# Fitting a minibinder to a DUF2750 domain

The surface covered on this target, a bacterial DUF2750 domain-containing protein, centres on an exposed strand flanked by hydrophobic side chains and acidic helices. A 64-residue minibinder pairs its third strand with that strand and rests its helix and loops alongside. All structures and changes in binding described here are computed, not measured.

Target sequence: MSYKAYPFFRDILINECIYFASKNKKLVRLNYKSEAYVGVWTEESVAVSFLTSRDIPFDKVVKMDVDRFATYELDELFDEQDHIIMNQTMEEEGHLLNVVAVTQEVMTELDKIRIKEFVQDVAKYDEVYGLTKKGSKQFILISENDSDEKKPHIMPVWSIKNRALKVRDEDFEECDLITIEGSVFGEWLDELRDDHKAVAIDLKTGVVGTIVSAQKLSNELTF

Starting binder: RRRRRRRFYFRLKNAKIIDETDDDDDGNSTVTVVVTDPGGDEIPIIIQFINYEAWLERREERRR

The two are predicted to dock like this:
């Protein structure tokens, strides 16, 4: 069954965060049908209300940005077969979810939303921001150095200047910001496609971000 | 492990260059750097530089 039909899924797409409870630096587990699973909520107040009403010990409720959770904490805290209980309350038992599977579905839908928003912004404002080597018009692309596998080089770009500046200042301070007309960028994607490049759109500091092939992005920009 | 997510994203601040190429005929070049994350892990990454002005010149020639 797709997780997309549940209200919690929409809440995560909107809020882009989830909440856990911790005790002694461990995630609090909740009872569900005679088994214990890590509890997760989409709202802090709901978590606090439930935990206090059931006298479940906890030190704090931890907010986790969904991009950071998907990038780091998912693999650190969970195995592929682990389940969580989403949104258990006094009124509802919540939903038993495979944590890897639901996270993958959330990130897939966020990518779709973010690609659509990027395309809409570029079509409306005709501006794309990128990063160049300081003092040059040489755009940067990044890939992992993996001797056993060719990975695509990824060009970071933004549709919103302030987002680009924030990331440049934090992670790429030796680079210059450059602006390209959106229509010219669209033409350039044809060459990037032929070279099998990918694009990271509206990248945020320190997370995997939304990576889209030059081919797919070129197709989206035309309509 | 790698199948589940990328360990991508690094600051280029304090990156150590370990290899670089001269610009090719199209004005493109490559640099391999090592970036140290806050936990002390050294992560090699490849930075490619692609010459936008050279592409613009080819575009203008095609538009003639």
């Amino acid at each position: 069954m797709s997780y997309k039909a549940y209200p919690f899924f929409r809440d995560i797409l909107i809020n882009e965060c989830i909440y856990f409870a911790s005790k002694n630096k461990k995630l609090v587990r909740l009872n569900y049908k005679s088994e214990a699973y890590v509890g997760v909520w989409t709202e802090e107040s709901v978590a606090v209300s439930f935990l206090t009403s059931r006298d479940i010990p906890f030190d704090k409720v931890v907010k986790m940005d969904v991009d950071r959770f998907a990038t780091y904490e998912l693999d650190e805290l969970f195995d592929e077969q682990d389940h969580i209980i989403m949104n258990q309350t006094m009124e509802e038992e919540g939903h038993l979810l495979n944590v890897v599977a639901v996270t993958q579905e959330v990130m897939t839908e966020l990518d779709k939303i973010r690609i659509k928003e990027f395309v809409q912004d570029v079509a409306k404002y005709d501006e794309v921001y990128g990063l160049t080597k300081k003092g040059s018009k040489q755009f940067i692309l990044i890939s992992e150095n993996d001797s056993d596998e060719k990975k695509p080089h990824i060009m970071p770009v933004w549709s919103i200047k302030n987002r680009a500046l924030k990331v440049r200042d934090e992670d790429f301070e030796e680079c210059d910001l450059i602006t390209i007309e959106g229509s010219v960028f669209g033409e350039w994607l044809d060459e990037l496609r032929d070279d099998h490049k990918a694009v990271a759109i509206d990248l945020k500091t320190g997370v995997v971000g939304t990576i889209v092939s030059a081919q797919k992005l070129s197709n989206e920009l035309t309509f | 492990r790698r199948r589940r997510r990328r360990r991508f994203y690094f600051r280029l601040k304090n990156a150590k260059i370990i290899d670089e190429t001269d610009d090719d005929d199209d004005g493109n070049s490559t640099v391999t750097v090592v970036v140290t994350d806050p936990g002390g892990d050294e992560i090699p990454i490849i930075i490619q530089f692609i010459n936008y002005e050279a592409w613009l010149e080819r575009r203008e020639e095609r538009r003639r």

Each mutant carries one or more binder swaps and is compared with the working design, the best sequence so far.

## Mutant 1: I45L

The binder is modified through I45L, and its predicted affinity rises. Both isoleucine and leucine at this third-strand position rest against target I142. Moving the side-chain branch may improve the fit, since binder I47 now reaches I142 too. The swap is kept.

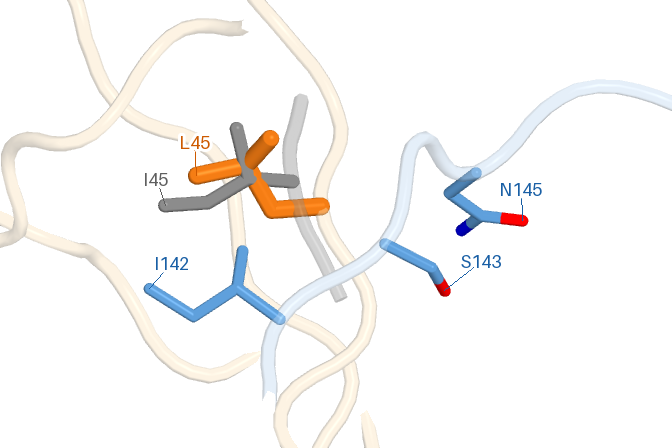
I45L beside target I142, S143 and N145, with the old side chain gray, the new one orange and target residues blue. These views use one predicted model apiece and draw its polar contacts as dashes; the description keeps to bonds found in a majority of the models.

## Mutant 2: G39Y/I46Y

Should G39Y/I46Y be adopted, the target is expected to be held more tightly. In a binder loop, Y39 meets target Y72, where glycine has no lasting contact. On the strand, Y46 keeps the backbone hydrogen bond to target S143, spreads across S143 through D146 and gains a backbone hydrogen bond with H153. Either ring may help by burying more surface, and both are carried forward.

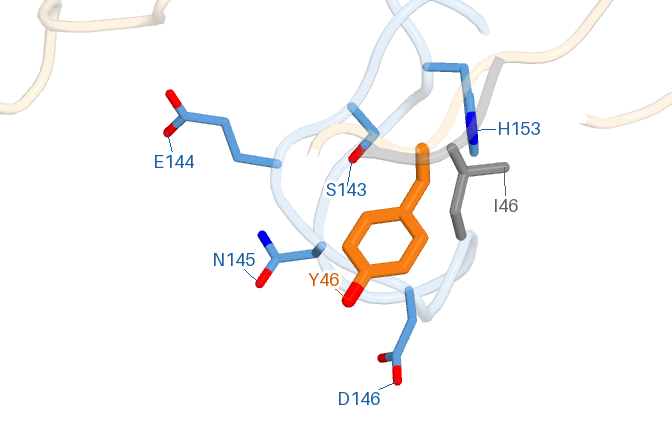
I46Y with target S143, E144, N145, D146 and H153.

## Mutant 3: Y46T/Q48L

For Y46T/Q48L, predicted affinity is severely compromised. Strand pairing survives, but the small T46 gives up tyrosine's broad packing while gaining a hydrogen bond to target N145. Binder L48 still touches target H153 but loses the hydrogen bond to K197. The effects cannot be separated, and the mutant is set aside.

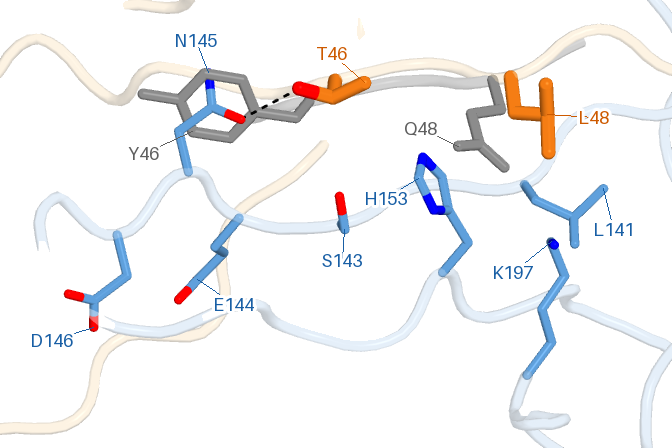
Y46T/Q48L near target S143, N145, H153 and K197.

## Mutant 4: Q48W

With Q48W, the binder's computed affinity falls sharply. Tryptophan lies against target H153 and K197, while binder F8 and F10 lose packing elsewhere. The large ring may be hard to accommodate without shifting the binder. The working design stands.

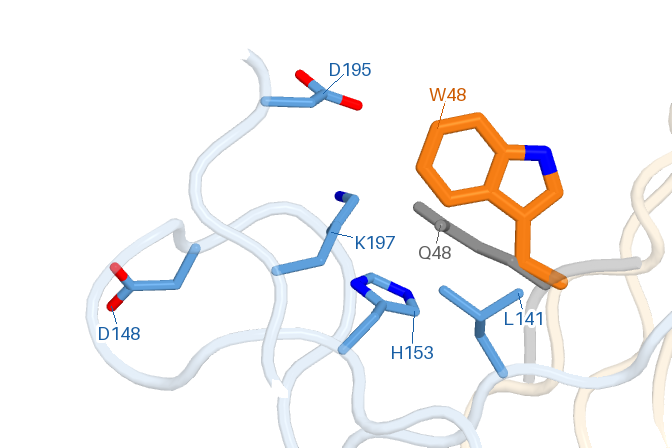
Q48W among target L141, H153 and K197.

## Mutant 5: R7W/I47W/F49Q

Should R7W/I47W/F49Q be adopted, the predicted hold is much weaker. Binder loop residue W7 meets target V208, and on the strand W47 reaches beyond target I140 to I142 and F172. Binder Q49, however, loses phenylalanine's contact with target K133. Crowding or the loss of a hydrophobic ring could be responsible, and none of the swaps is kept.

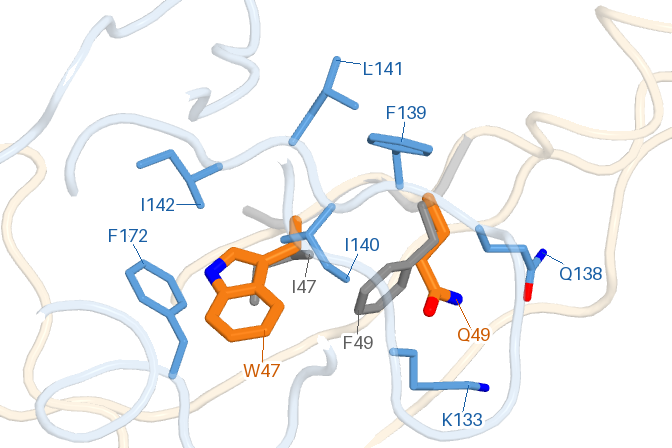
I47W and F49Q with target K133, Q138, I140, I142 and F172.

## Mutant 6: K13H

For K13H, modelled affinity is essentially unaltered. Histidine adds a hydrogen bond to target E173, but this loop position bonds to target D171 through its backbone either way, which may explain the tolerance. The binder keeps K13.

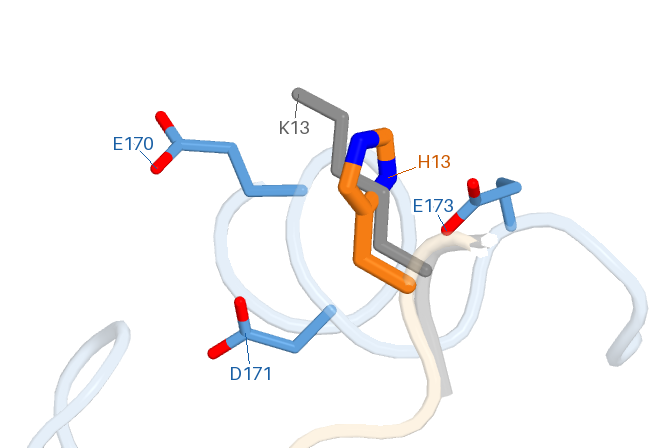
K13H beside target E170, D171 and E173.

## Mutant 7: R6K/N51E

The binder is modified through R6K/N51E, and its predicted affinity falls. Neither loop position 6 nor strand position 51 does more than graze the target, before or after, so their contacts do not explain the result. Both swaps are dropped.

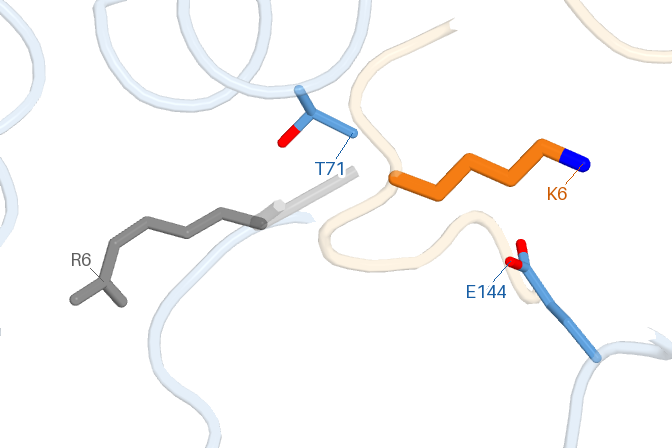
R6K near target T71 and E144, with the old binder overlaid on the new pose.

## Mutant 8: Y46T/F49L

Should Y46T/F49L be adopted, the target is expected to be held more weakly. Binder L49 retains phenylalanine's partners, target K133, Q138 and I140, whereas T46 keeps only its backbone bond to target S143. Lost tyrosine packing is a plausible cause, as in mutant 3, although neither mutant isolates it. The working design is unchanged.

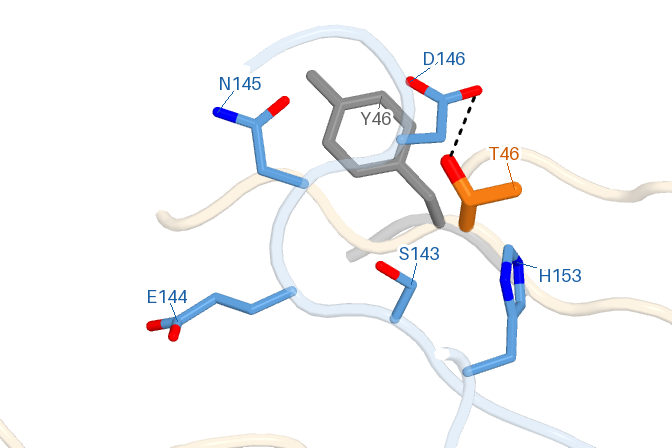
Y46T with target S143, E144, N145, D146 and H153.

## Mutant 9: R59K

For R59K, predicted affinity is about the same. On the binder's helix, arginine forms a salt bridge with target E187, while lysine pairs with D190 and leans on E191. One charge pair apparently substitutes for another along this acidic helix. The binder retains R59.

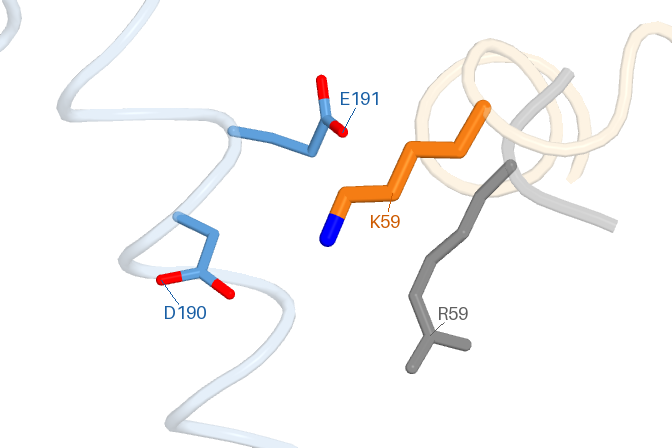
R59K near target D190 and E191, with the old binder overlaid on the new pose.

## Mutant 10: R11Y

With R11Y, computed affinity falls. Arginine in this binder loop lies against target D171 and forms a salt bridge with it, but tyrosine only brushes D171 and G206. A neutral ring seems a poor replacement beside this acid, so R11 stays.

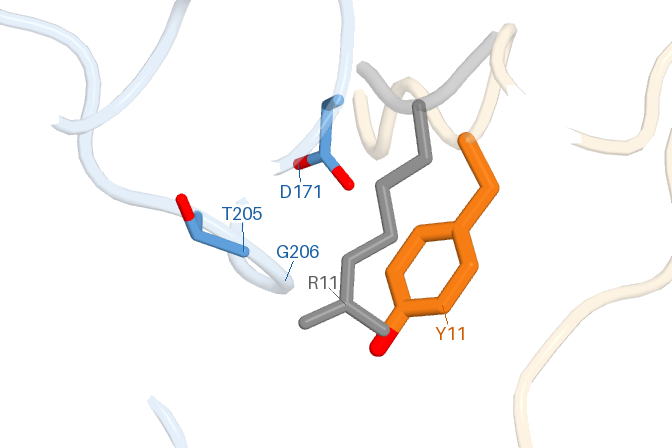
R11Y beside target D171, T205 and G206.

## Mutant 11: P44I/Q48L/I50K

Should P44I/Q48L/I50K be adopted, the predicted hold is tighter. All three sit on the binder's third strand, where position 44 remains at the fringe of the interface. Binder L48 trades the hydrogen bond to target K197 for packing against L141. Binder K50 keeps isoleucine's contact with target L141, extends along W188 and L192, and forms salt bridges with E191 and D195. Lysine appears to suit this site because its hydrocarbon stem crosses a hydrophobic patch and its charged tip reaches the acids beyond. All three swaps enter the working design.

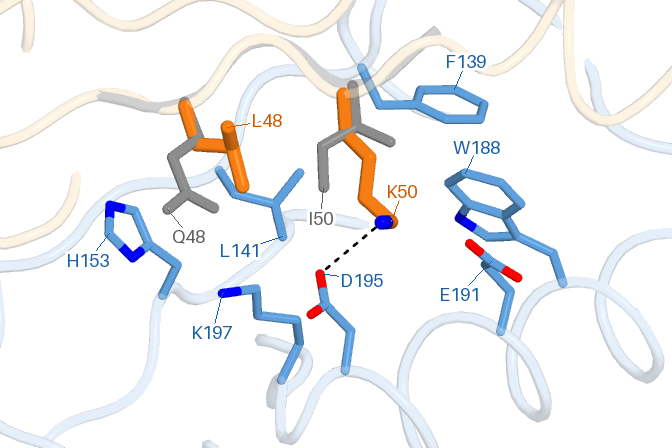
Q48L and I50K with target L141, H153, W188, E191, D195 and K197.

## Mutant 12: L48Q/K50I

For L48Q/K50I, modelled affinity is severely compromised. Binder Q48 recovers its hydrogen bond to target K197, but I50 cannot form salt bridges with target E191 and D195. Because binder I44 remains, this reversal points to the L48 and K50 pair as the source of the preceding gain, without dividing the credit. That pair stays.

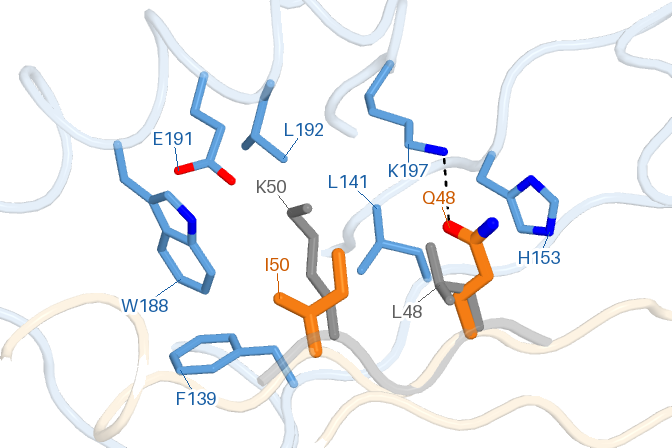
L48Q/K50I with target L141, H153, W188, E191 and K197.

## Mutant 13: R11G/R58M/R59S

The binder is modified through R11G/R58M/R59S, and its predicted affinity falls steeply. Loop residue G11 loses the salt bridge to target D171, and helix residue S59 loses the one to target E187. Position 58 only skims target E191 in either form. Removing positive charge opposite these acids probably contributes, and the arginines are retained.

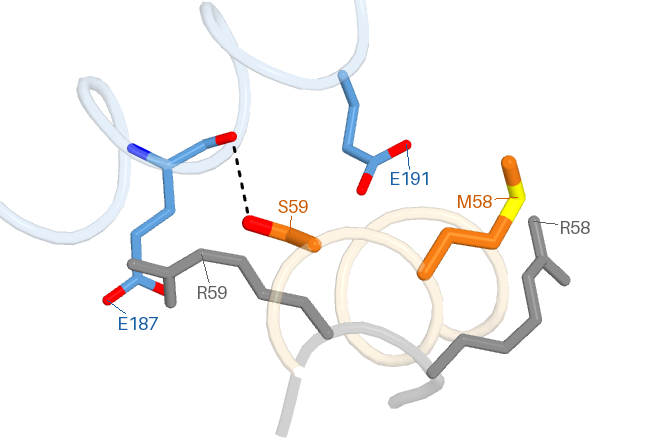
R58M and R59S near target E187 and E191, with the old binder overlaid on the new pose.

## Mutant 14: F49W/Y52V

Should F49W/Y52V be adopted, a weaker hold is expected. Binder W49 adds contacts with target F139 and C175, but V52, on the helix, no longer reaches target I178 and V184. Binder K50 also loses its salt bridge to target E191. These losses may outweigh the extra packing, and neither swap is kept.

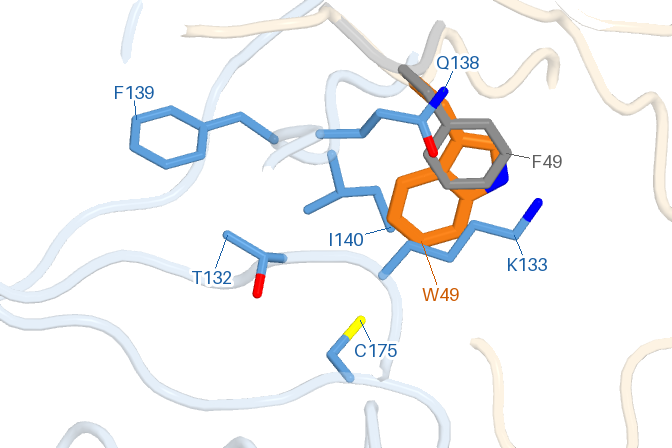
F49W among target K133, Q138, F139, I140 and C175.

## Mutant 15: W55Y

For W55Y, predicted affinity is compromised. Tryptophan on the binder's helix spans target V184, E187, W188 and E191. Tyrosine touches only W188, and its new hydrogen bond to that residue's backbone apparently fails to repay the lost coverage. The binder keeps W55.

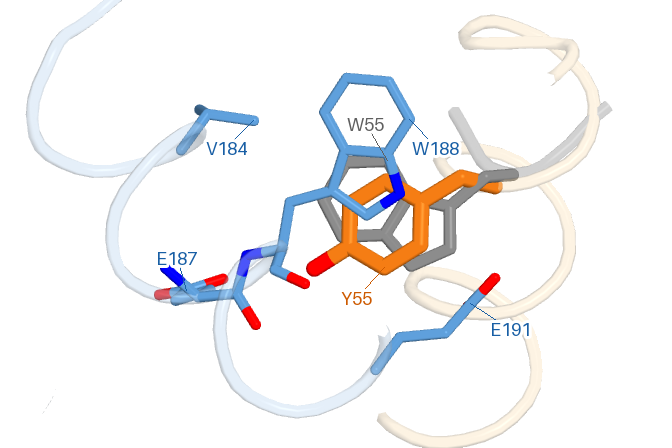
W55Y against target V184, E187, W188 and E191.

## Mutant 16: Y52H/W55V

With Y52H/W55V, computed affinity falls sharply. The binder cannot be placed reliably, so its new contacts are unknown. Both swaps shrink helix side chains that cover target V184 and W188 in the working design, which may undermine the helix's anchorage. The mutant is set aside.

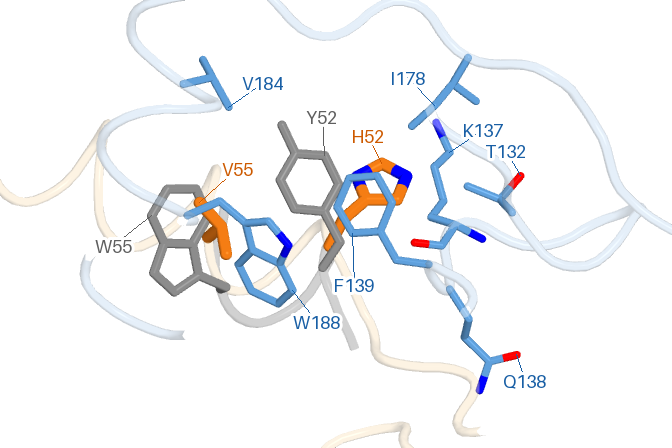
Y52H/W55V with target F139, I178, V184 and W188.

## The resulting design

The best design is mutant 11, which carries G39Y/P44I/L45 from the accepted swaps together with Y46, L48 and K50, or in full G39Y/P44I/I45L/I46Y/Q48L/I50K. It is predicted to bind far better than the starting binder, and its interface is modelled with confidence.

Final binder: RRRRRRRFYFRLKNAKIIDETDDDDDGNSTVTVVVTDPYGDEIILYILFKNYEAWLERREERRR

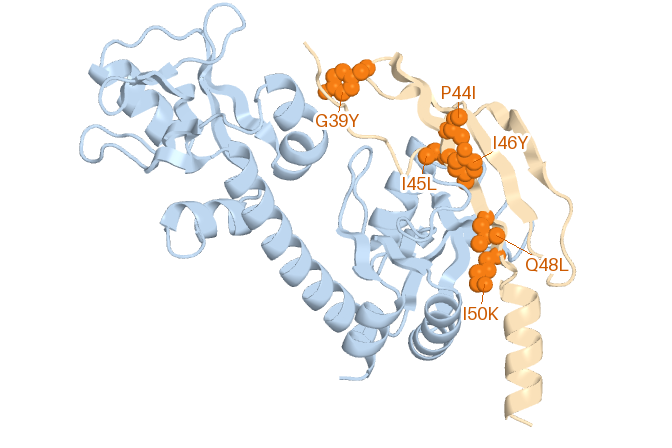
The whole final complex, with the target pale blue, the binder pale orange and side chains that differ from the start as orange spheres.

## What this target wants

The predictions favor a binder strand whose backbone at positions 46, 48 and 50 pairs with target S143, L141 and F139. Along it they favor leucine at 45, tyrosine at 46, and leucine at 48 together with lysine at 50. Binder Y46 is introduced alongside loop residue Y39, so their shares are uncertain, and F49 is only ever replaced in combination with other swaps.

On the binder's helix, they favor large aromatics, Y52 and especially the individually tested W55, over the patch around target V184 and W188. Positive charge is preferred opposite the acids: arginine at binder position 11, and arginine or lysine at 59.

They argue against tryptophan at binder position 48, shrinking the aromatic anchors, and stripping away these salt bridges. Added bulk or an extra hydrogen bond does not by itself ensure better predicted binding.